# Nanobody design against a Lishizhenia ferric uptake regulator

The target is the ferric uptake regulator, a Fur family transcriptional regulator, from Lishizhenia.

Target sequence: MQHCCKFMDIFSKKNIRPTTFRKEIVSIFEAKDHAITTKEIEEALGKHDRITLYRTLKLFIENGVIHEITLPNEEKTYALCEEECADGEHQHEHLHFKCEVCERIYCIELPQAPQFDLKNFIVKSMEINLRGICDHCN

Starting nanobody, numbered sequentially along the chain: QVQLQESGGGLVQAGGSLRLSCAASAALSSFKYTGWYRQAPGKERAAAAAAFDNGRTHAADSVKGRFTISRDNAKNTVYLQMNSLKPEDTAVYYCAAYPAGTNLQDYWGQGTQVTVSS

Predicted starting complex, target first:
């Protein structure tokens, strides 16, 4: 029987030893519905140790807690990674959407990845980046 | 094992206020983190507000300025003051806590329903 545990600690799921600082960083991401910059994380933290922040972000990227979003001519942003269900049958693709009005970058889940008929090509990865006007600004 | 029990939910008209309470079976000083999450019908759980033992709080953008998390250590109770309520705030609200020390398990309450009518 498949169970997606909505209340399971992300650190247990990603096999990361929790600390108060690591929980706070996750909470900052959980409070946002869009990708955020290192500057935005620092503003939410206030006083903090920059070396510890850098190491935490690196740890989170390496262990799949957050992912880095790099769009052409844009500052790097970060967002929480999607939670996967235990049976692995719920494969979700997502795209990155830059709103040209509010300048926020969203991770939007697609129920189904776009499909292409590429004869004799093997697609190993796909990145989908869009620009336009988000639902809050339209 | 720590137990968390939410209360204070109910039906309220848009523009109204509610205060949710979360009573803990252990001293609040034993938690590094306390927070409120919510799950609307057909949606995934989302963070509403969090409070850390360093005094810092965070609130989701959708509730910033309207919801305030606070703690009363003498009563071992965490509060969520919800003002200017909107129909989209309708959800089951859950209290969560993260203990100090080597016990790395999050604790969750059973949830309390908040319904905001237009």
């Amino acid at each position: 029987m498949q169970h997606c545990c909505k209340f399971m600690d992300i650190f247990s799921k990603k096999n990361i030893r929790p600390t108060t600082f690591r929980k706070e960083i996750v909470s900052i991401f959980e409070a946002k519905d869009h990708a955020i910059t290192t500057k935005e994380i620092e503003e939410a933290l206030g006083k903090h140790d920059r070396i510890t922040l850098y190491r935490t972000l690196k740890l989170f990227i390496e262990n799949g807690v957050i992912h880095e979003i790099t769009l052409p001519n844009e500052e790097k942003t970060y967002a929480l990674c999607e939670e996967e269900c235990a049976d692995g049958e719920h494969q979700h693709e997502h795209l990155h959407f830059k709103c040209e009005v509010c300048e926020r970058i969203y991770c939007i889940e697609l129920p189904q990845a776009p499909q292409f008929d590429l004869k004799n090509f093997i697609v190993k990865s796909m990145e989908i980046n869009l620009r336009g006007i988000c639902d809050h600004c339209n | 094992q720590v137990q968390l029990q939410e209360s204070g939910g109910g039906l309220v008209q848009a523009g109204g206020s509610l205060r949710l309470s979360c009573a803990a079976s252990a001293a609040l000083s034993s938690f590094k983190y306390t927070g409120w999450y919510r799950q609307a019908p057909g949606k995934e759980r989302a963070a509403a507000a969090a409070a850390f033992d360093n005094g810092r709080t965070h609130a989701a953008d959708s509730v910033k300025g309207r919801f305030t998390i606070s703690r009363d250590n003498a009563k071992n109770t965490v509060y969520l003051q919800m003002n200017s309520l909107k129909p989209e705030d309708t959800a089951v609200y859950y209290c969560a806590a993260y203990p100090a020390g080597t016990n790395l398990q999050d604790y969750w309450g059973q949830g309390t329903q908040v319904t905001v009518s237009s």

All structures and changes in binding described here are computed predictions, not measurements.

Round 1. The edit is H58->Y in CDR2, where histidine hydrogen-bonds to target E24 and lies against target I28 and A44. The variant ranks worse than the starting design, which remains the parent. It cannot be placed reliably on the target, so its contacts are unknown; the larger ring may fit less well beside the glutamate.

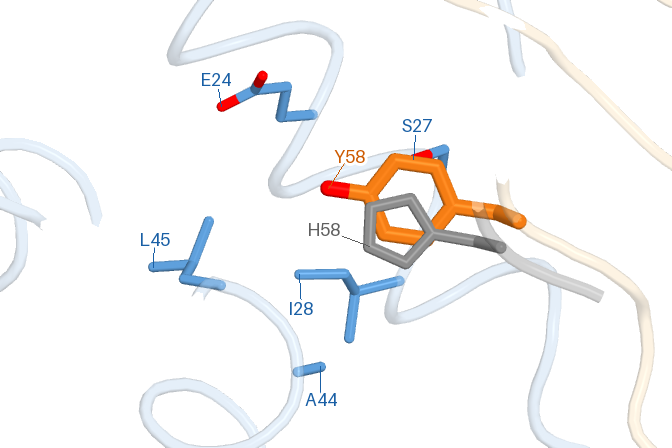
H58->Y near target E24, I28 and A44, with the old side chain gray, the new one orange and target residues blue. The close-ups each come from a single predicted structure, whose polar contacts are dashed; the text goes by what most predictions agree on, which may be fewer bonds.

Round 2. Y98->L replaces a CDR3 tyrosine that rests on target P18 and K23. The result is a better predicted binder and becomes the parent. Leucine keeps only the proline contact, while binder K32 gains a hydrogen bond to the backbone of target P18, and binder D53 one to target T20. A smaller hydrophobic side chain may let the neighboring loops settle closer.

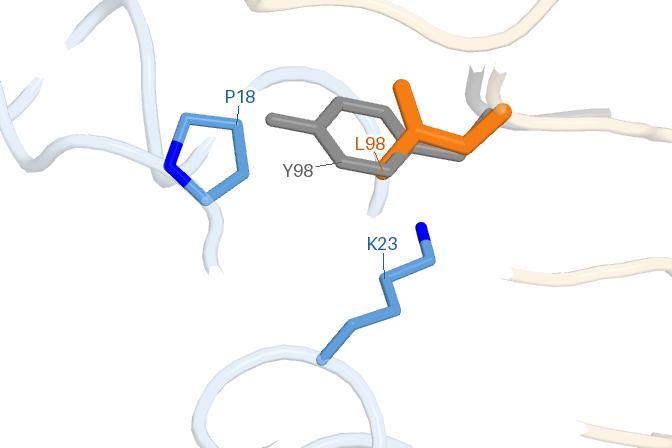
Y98->L beside target P18 and K23.

Round 3. L104->F changes a CDR3 leucine touching target S12 and P18. It ranks about the same and is not kept. Phenylalanine lies against target I16 and makes a backbone hydrogen bond to target S12, and several framework contacts shift. With the proline contact gone, the ring seems to trade one interaction for another.

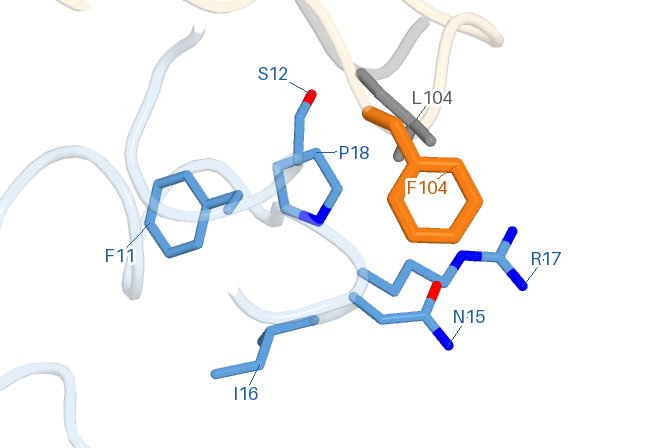
L104->F with target S12, I16 and P18.

Round 4. A50->R alters a CDR2 alanine that only grazes target S27. By the score, the variant is far inferior to the parent. No dependable pose emerges. There is probably too little room here for a long, charged side chain.

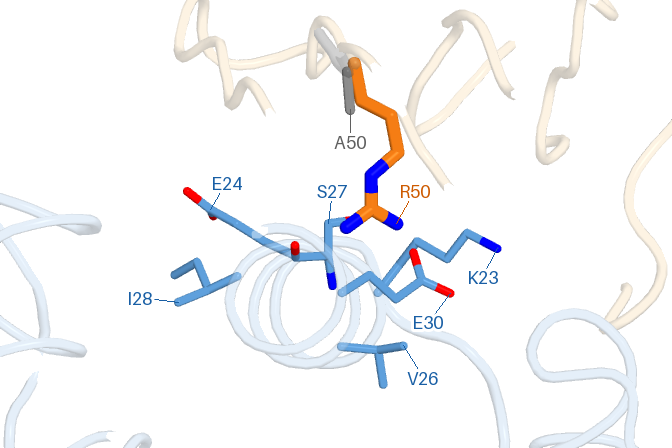
A50->R laid onto the parent's pose, near target E24, S27 and E30.

Round 5. The edits are K32->Q + L104->Y. Binder K32, in CDR1, hydrogen-bonds to the backbone of target P18, and binder L104 touches target S12 and P18. The pair ranks better, and both edits are carried forward. Glutamine now rests on target T19, while tyrosine spreads over target S12, N15, I16, R17 and P18. A ring with a polar tip plausibly suits this partly polar stretch, though neither edit can be credited alone.

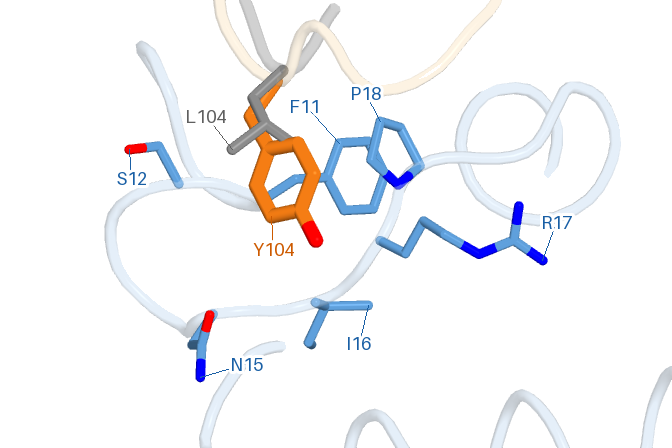
L104->Y with target S12 and the stretch from N15 to P18.

Round 6. H58->Y is applied to the new parent, whose histidine hydrogen-bonds to target E24 and touches target I28. This is a far poorer predicted binder. Tyrosine keeps both contacts, but binder Q32, D53 and Y104 lose their packing against target T19, T20 and I16, respectively. Accommodating the bigger ring may displace all three loops.

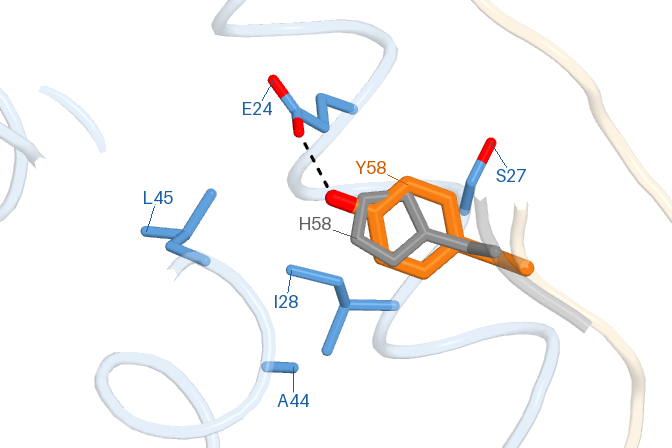
H58->Y beside target E24, S27 and I28.

Round 7. L98->Y + N103->P changes two CDR3 residues: the leucine sits against target P18, which the asparagine only brushes. The variant is inferior by the score. Tyrosine reaches target K23 again, the new proline makes no lasting contact, and binder Y104 loses target I16. Either the added bulk or a stiffer backbone could be shifting the loop.

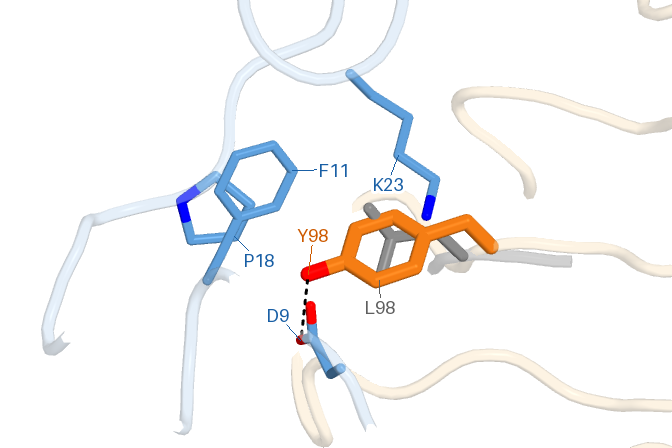
L98->Y among target D9, F11, P18 and K23.

Round 8. N54->D replaces a CDR2 asparagine that hydrogen-bonds to target E24. The design ranks far worse and has no trustworthy pose. The likely cause is that aspartate lacks the amide's hydrogen-bond donor and sets a negative charge next to the glutamate.

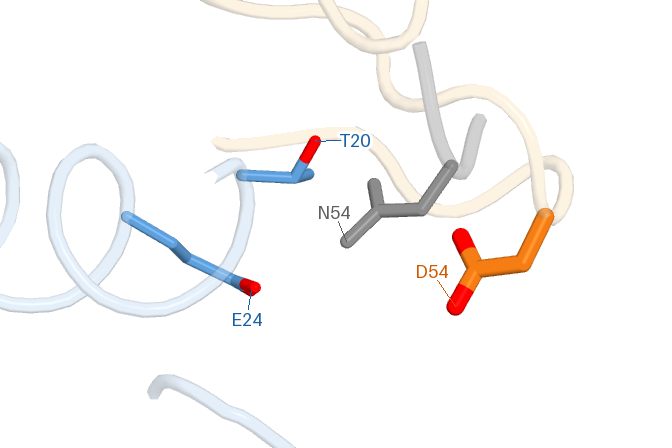
N54->D with target T20 and E24.

Round 9. L98->Y is made alone, at the leucine contacting target P18. A far poorer predicted binder results. Tyrosine touches target P18 and K23, binder R56 gains target L45, and framework Y37 loses its packing against target E30. Crowding near the target lysine may be responsible. The loss in round 7 therefore need not come from the proline edit.

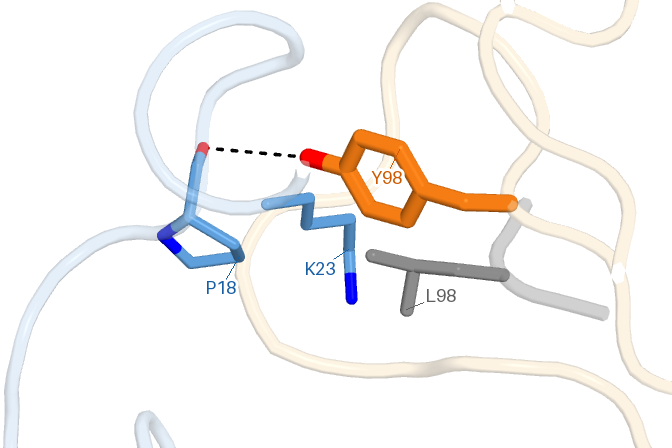
L98->Y beside target P18 and K23.

Round 10. Y33->T + D106->R changes two partners of target K23: the CDR1 tyrosine lies against it and the CDR3 aspartate forms a salt bridge with it. The pair is far inferior by the score, and its placement is uncertain. Threonine offers less packing surface and arginine would be expected to repel the lysine, but their effects cannot be separated.

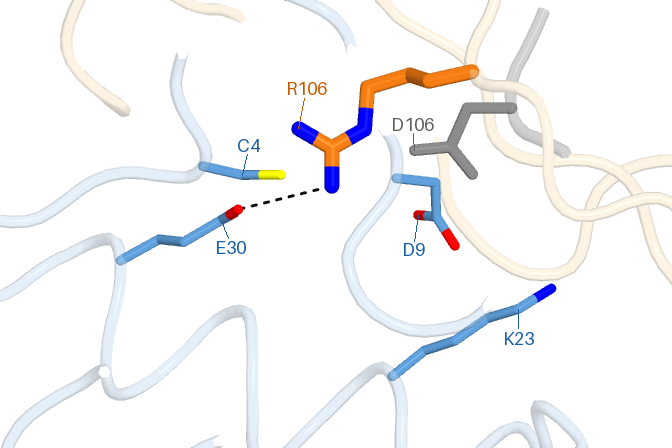
D106->R near target D9, K23 and E30.

Round 11. Y104->M replaces the tyrosine covering target S12 and N15 through P18. It ranks worse than the parent. Methionine reaches only target S12 and P18; elsewhere, binder D53 loses packing against target T20 and binder R56 gains target L45. A slim, flexible chain apparently covers this patch less well, which suggests that the tyrosine contributes in its own right.

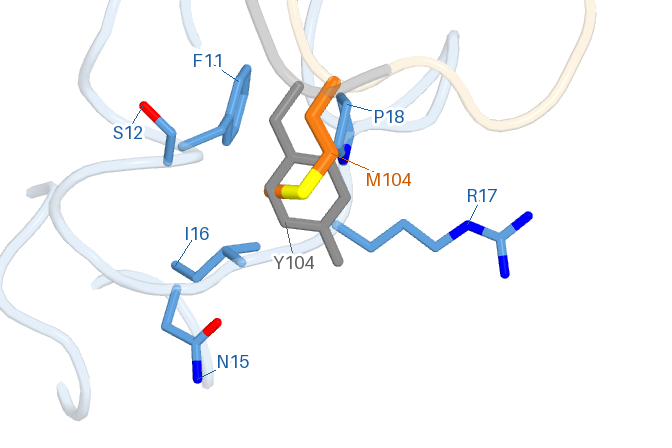
Y104->M with target S12, N15, I16, R17 and P18.

Round 12. L98->I swaps the leucine on target P18 for its isomer. The variant is a poorer predicted binder. Isoleucine contacts target K23 instead, binder D106 loses its salt bridge to that lysine, and binder D53 loses packing against target T20. Shape seems to matter as well as size: both isoleucine and tyrosine touch the lysine, and both rank below leucine.

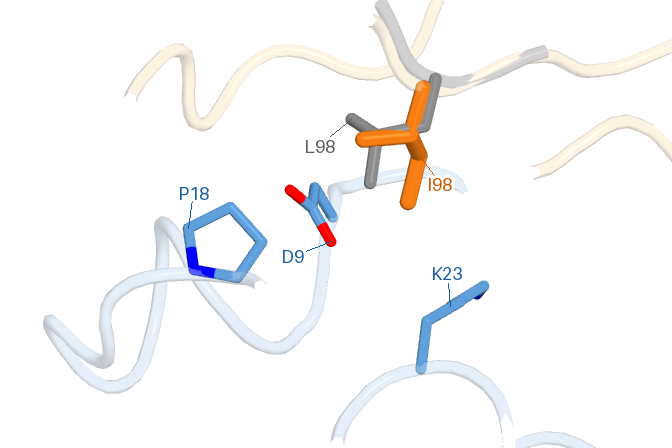
L98->I near target D9, P18 and K23.

Round 13. The edits are N54->S + R56->S in CDR2. The asparagine hydrogen-bonds to target E24, while the arginine forms a salt bridge with it and hydrogen-bonds to the backbone of target K47. This combination ranks far worse. Binder S54 scarcely reaches the glutamate, binder S56 makes just a hydrogen bond to it, and binder D53 lets go of target T20. Short, neutral side chains probably cannot sustain this network, though each edit's share is unknown.

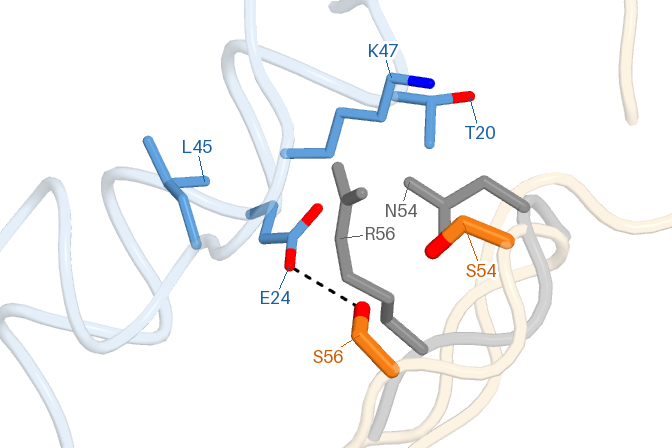
N54->S + R56->S with target T20, E24, L45 and K47.

Round 14. D53->L + D106->N replaces two aspartates, the first hydrogen-bonded to target T20 and the second salt-bridged to target K23. By the score, the design is inferior to the parent. Leucine finds no stable contact and asparagine only skims target D9. New contacts from binder Q32 to the backbone of target T20, and from binder R56 to target L45, apparently do not make up for the lost polar pairings.

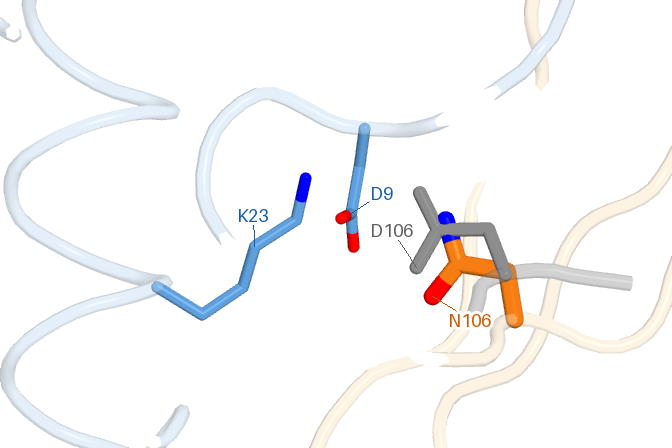
D106->N beside target D9 and K23.

Round 15. Q32->L changes the CDR1 glutamine resting on target T19. The variant is superior by the score and becomes the parent. Leucine contacts both target P18 and T19, binder Y37 gains a hydrogen bond to target K23, and binder L98 reaches target F11. A nonpolar side chain likely suits the proline ring and the threonine methyl group.

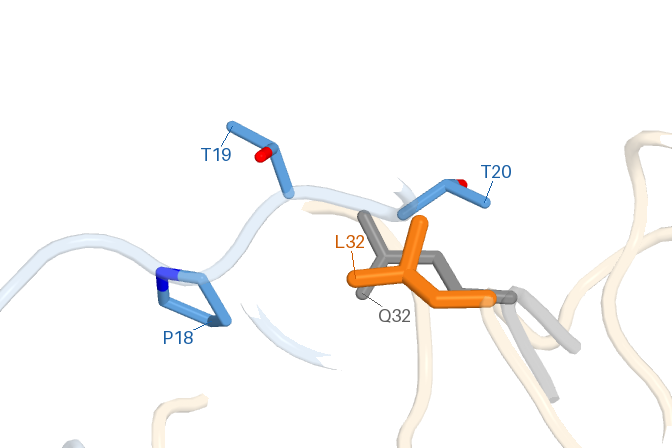
Q32->L with target P18, T19 and T20.

The best design is that of round 15, carrying K32->L + Y98->L + L104->Y relative to the start. It ranks far better than the starting nanobody, and its interface is predicted with moderate confidence.

Final sequence: QVQLQESGGGLVQAGGSLRLSCAASAALSSFLYTGWYRQAPGKERAAAAAAFDNGRTHAADSVKGRFTISRDNAKNTVYLQMNSLKPEDTAVYYCAALPAGTNYQDYWGQGTQVTVSS

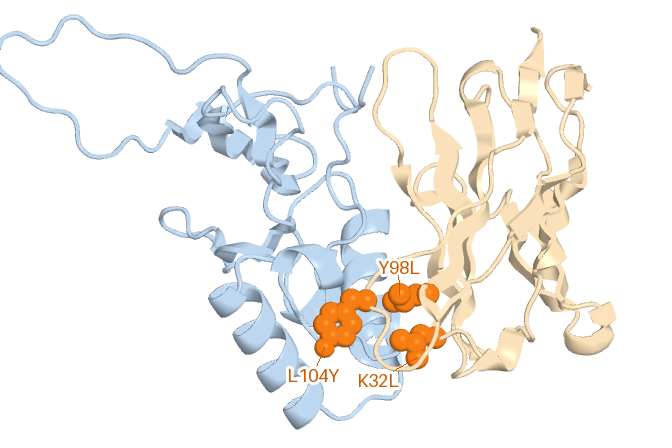
The final complex, with the target pale blue, the binder pale orange and side chains that differ from the start as orange spheres.

Against this target, the predictions favor close packing around target P18: leucine at binder positions 32 and 98, and a broad tyrosine at 104 to cover target F11, S12 and N15 through P18. Around target E24 they favor hydrogen-bond donors and positive charge, supplied by binder N54, R56 and H58. They also favor keeping binder D53 on target T20, and binder Y33 and D106 on target K23, although the evidence for these three and for binder R56 comes only from paired edits. Framework Y37 and D61 add polar contacts with target E30 and K32, respectively, but their importance is untested.

The binder changes that the predictions disfavor are tyrosine at 58, tyrosine or isoleucine at 98, arginine at 50, methionine in place of tyrosine at 104, an acid at 54, and combinations that remove the salt bridges to target K23 or E24.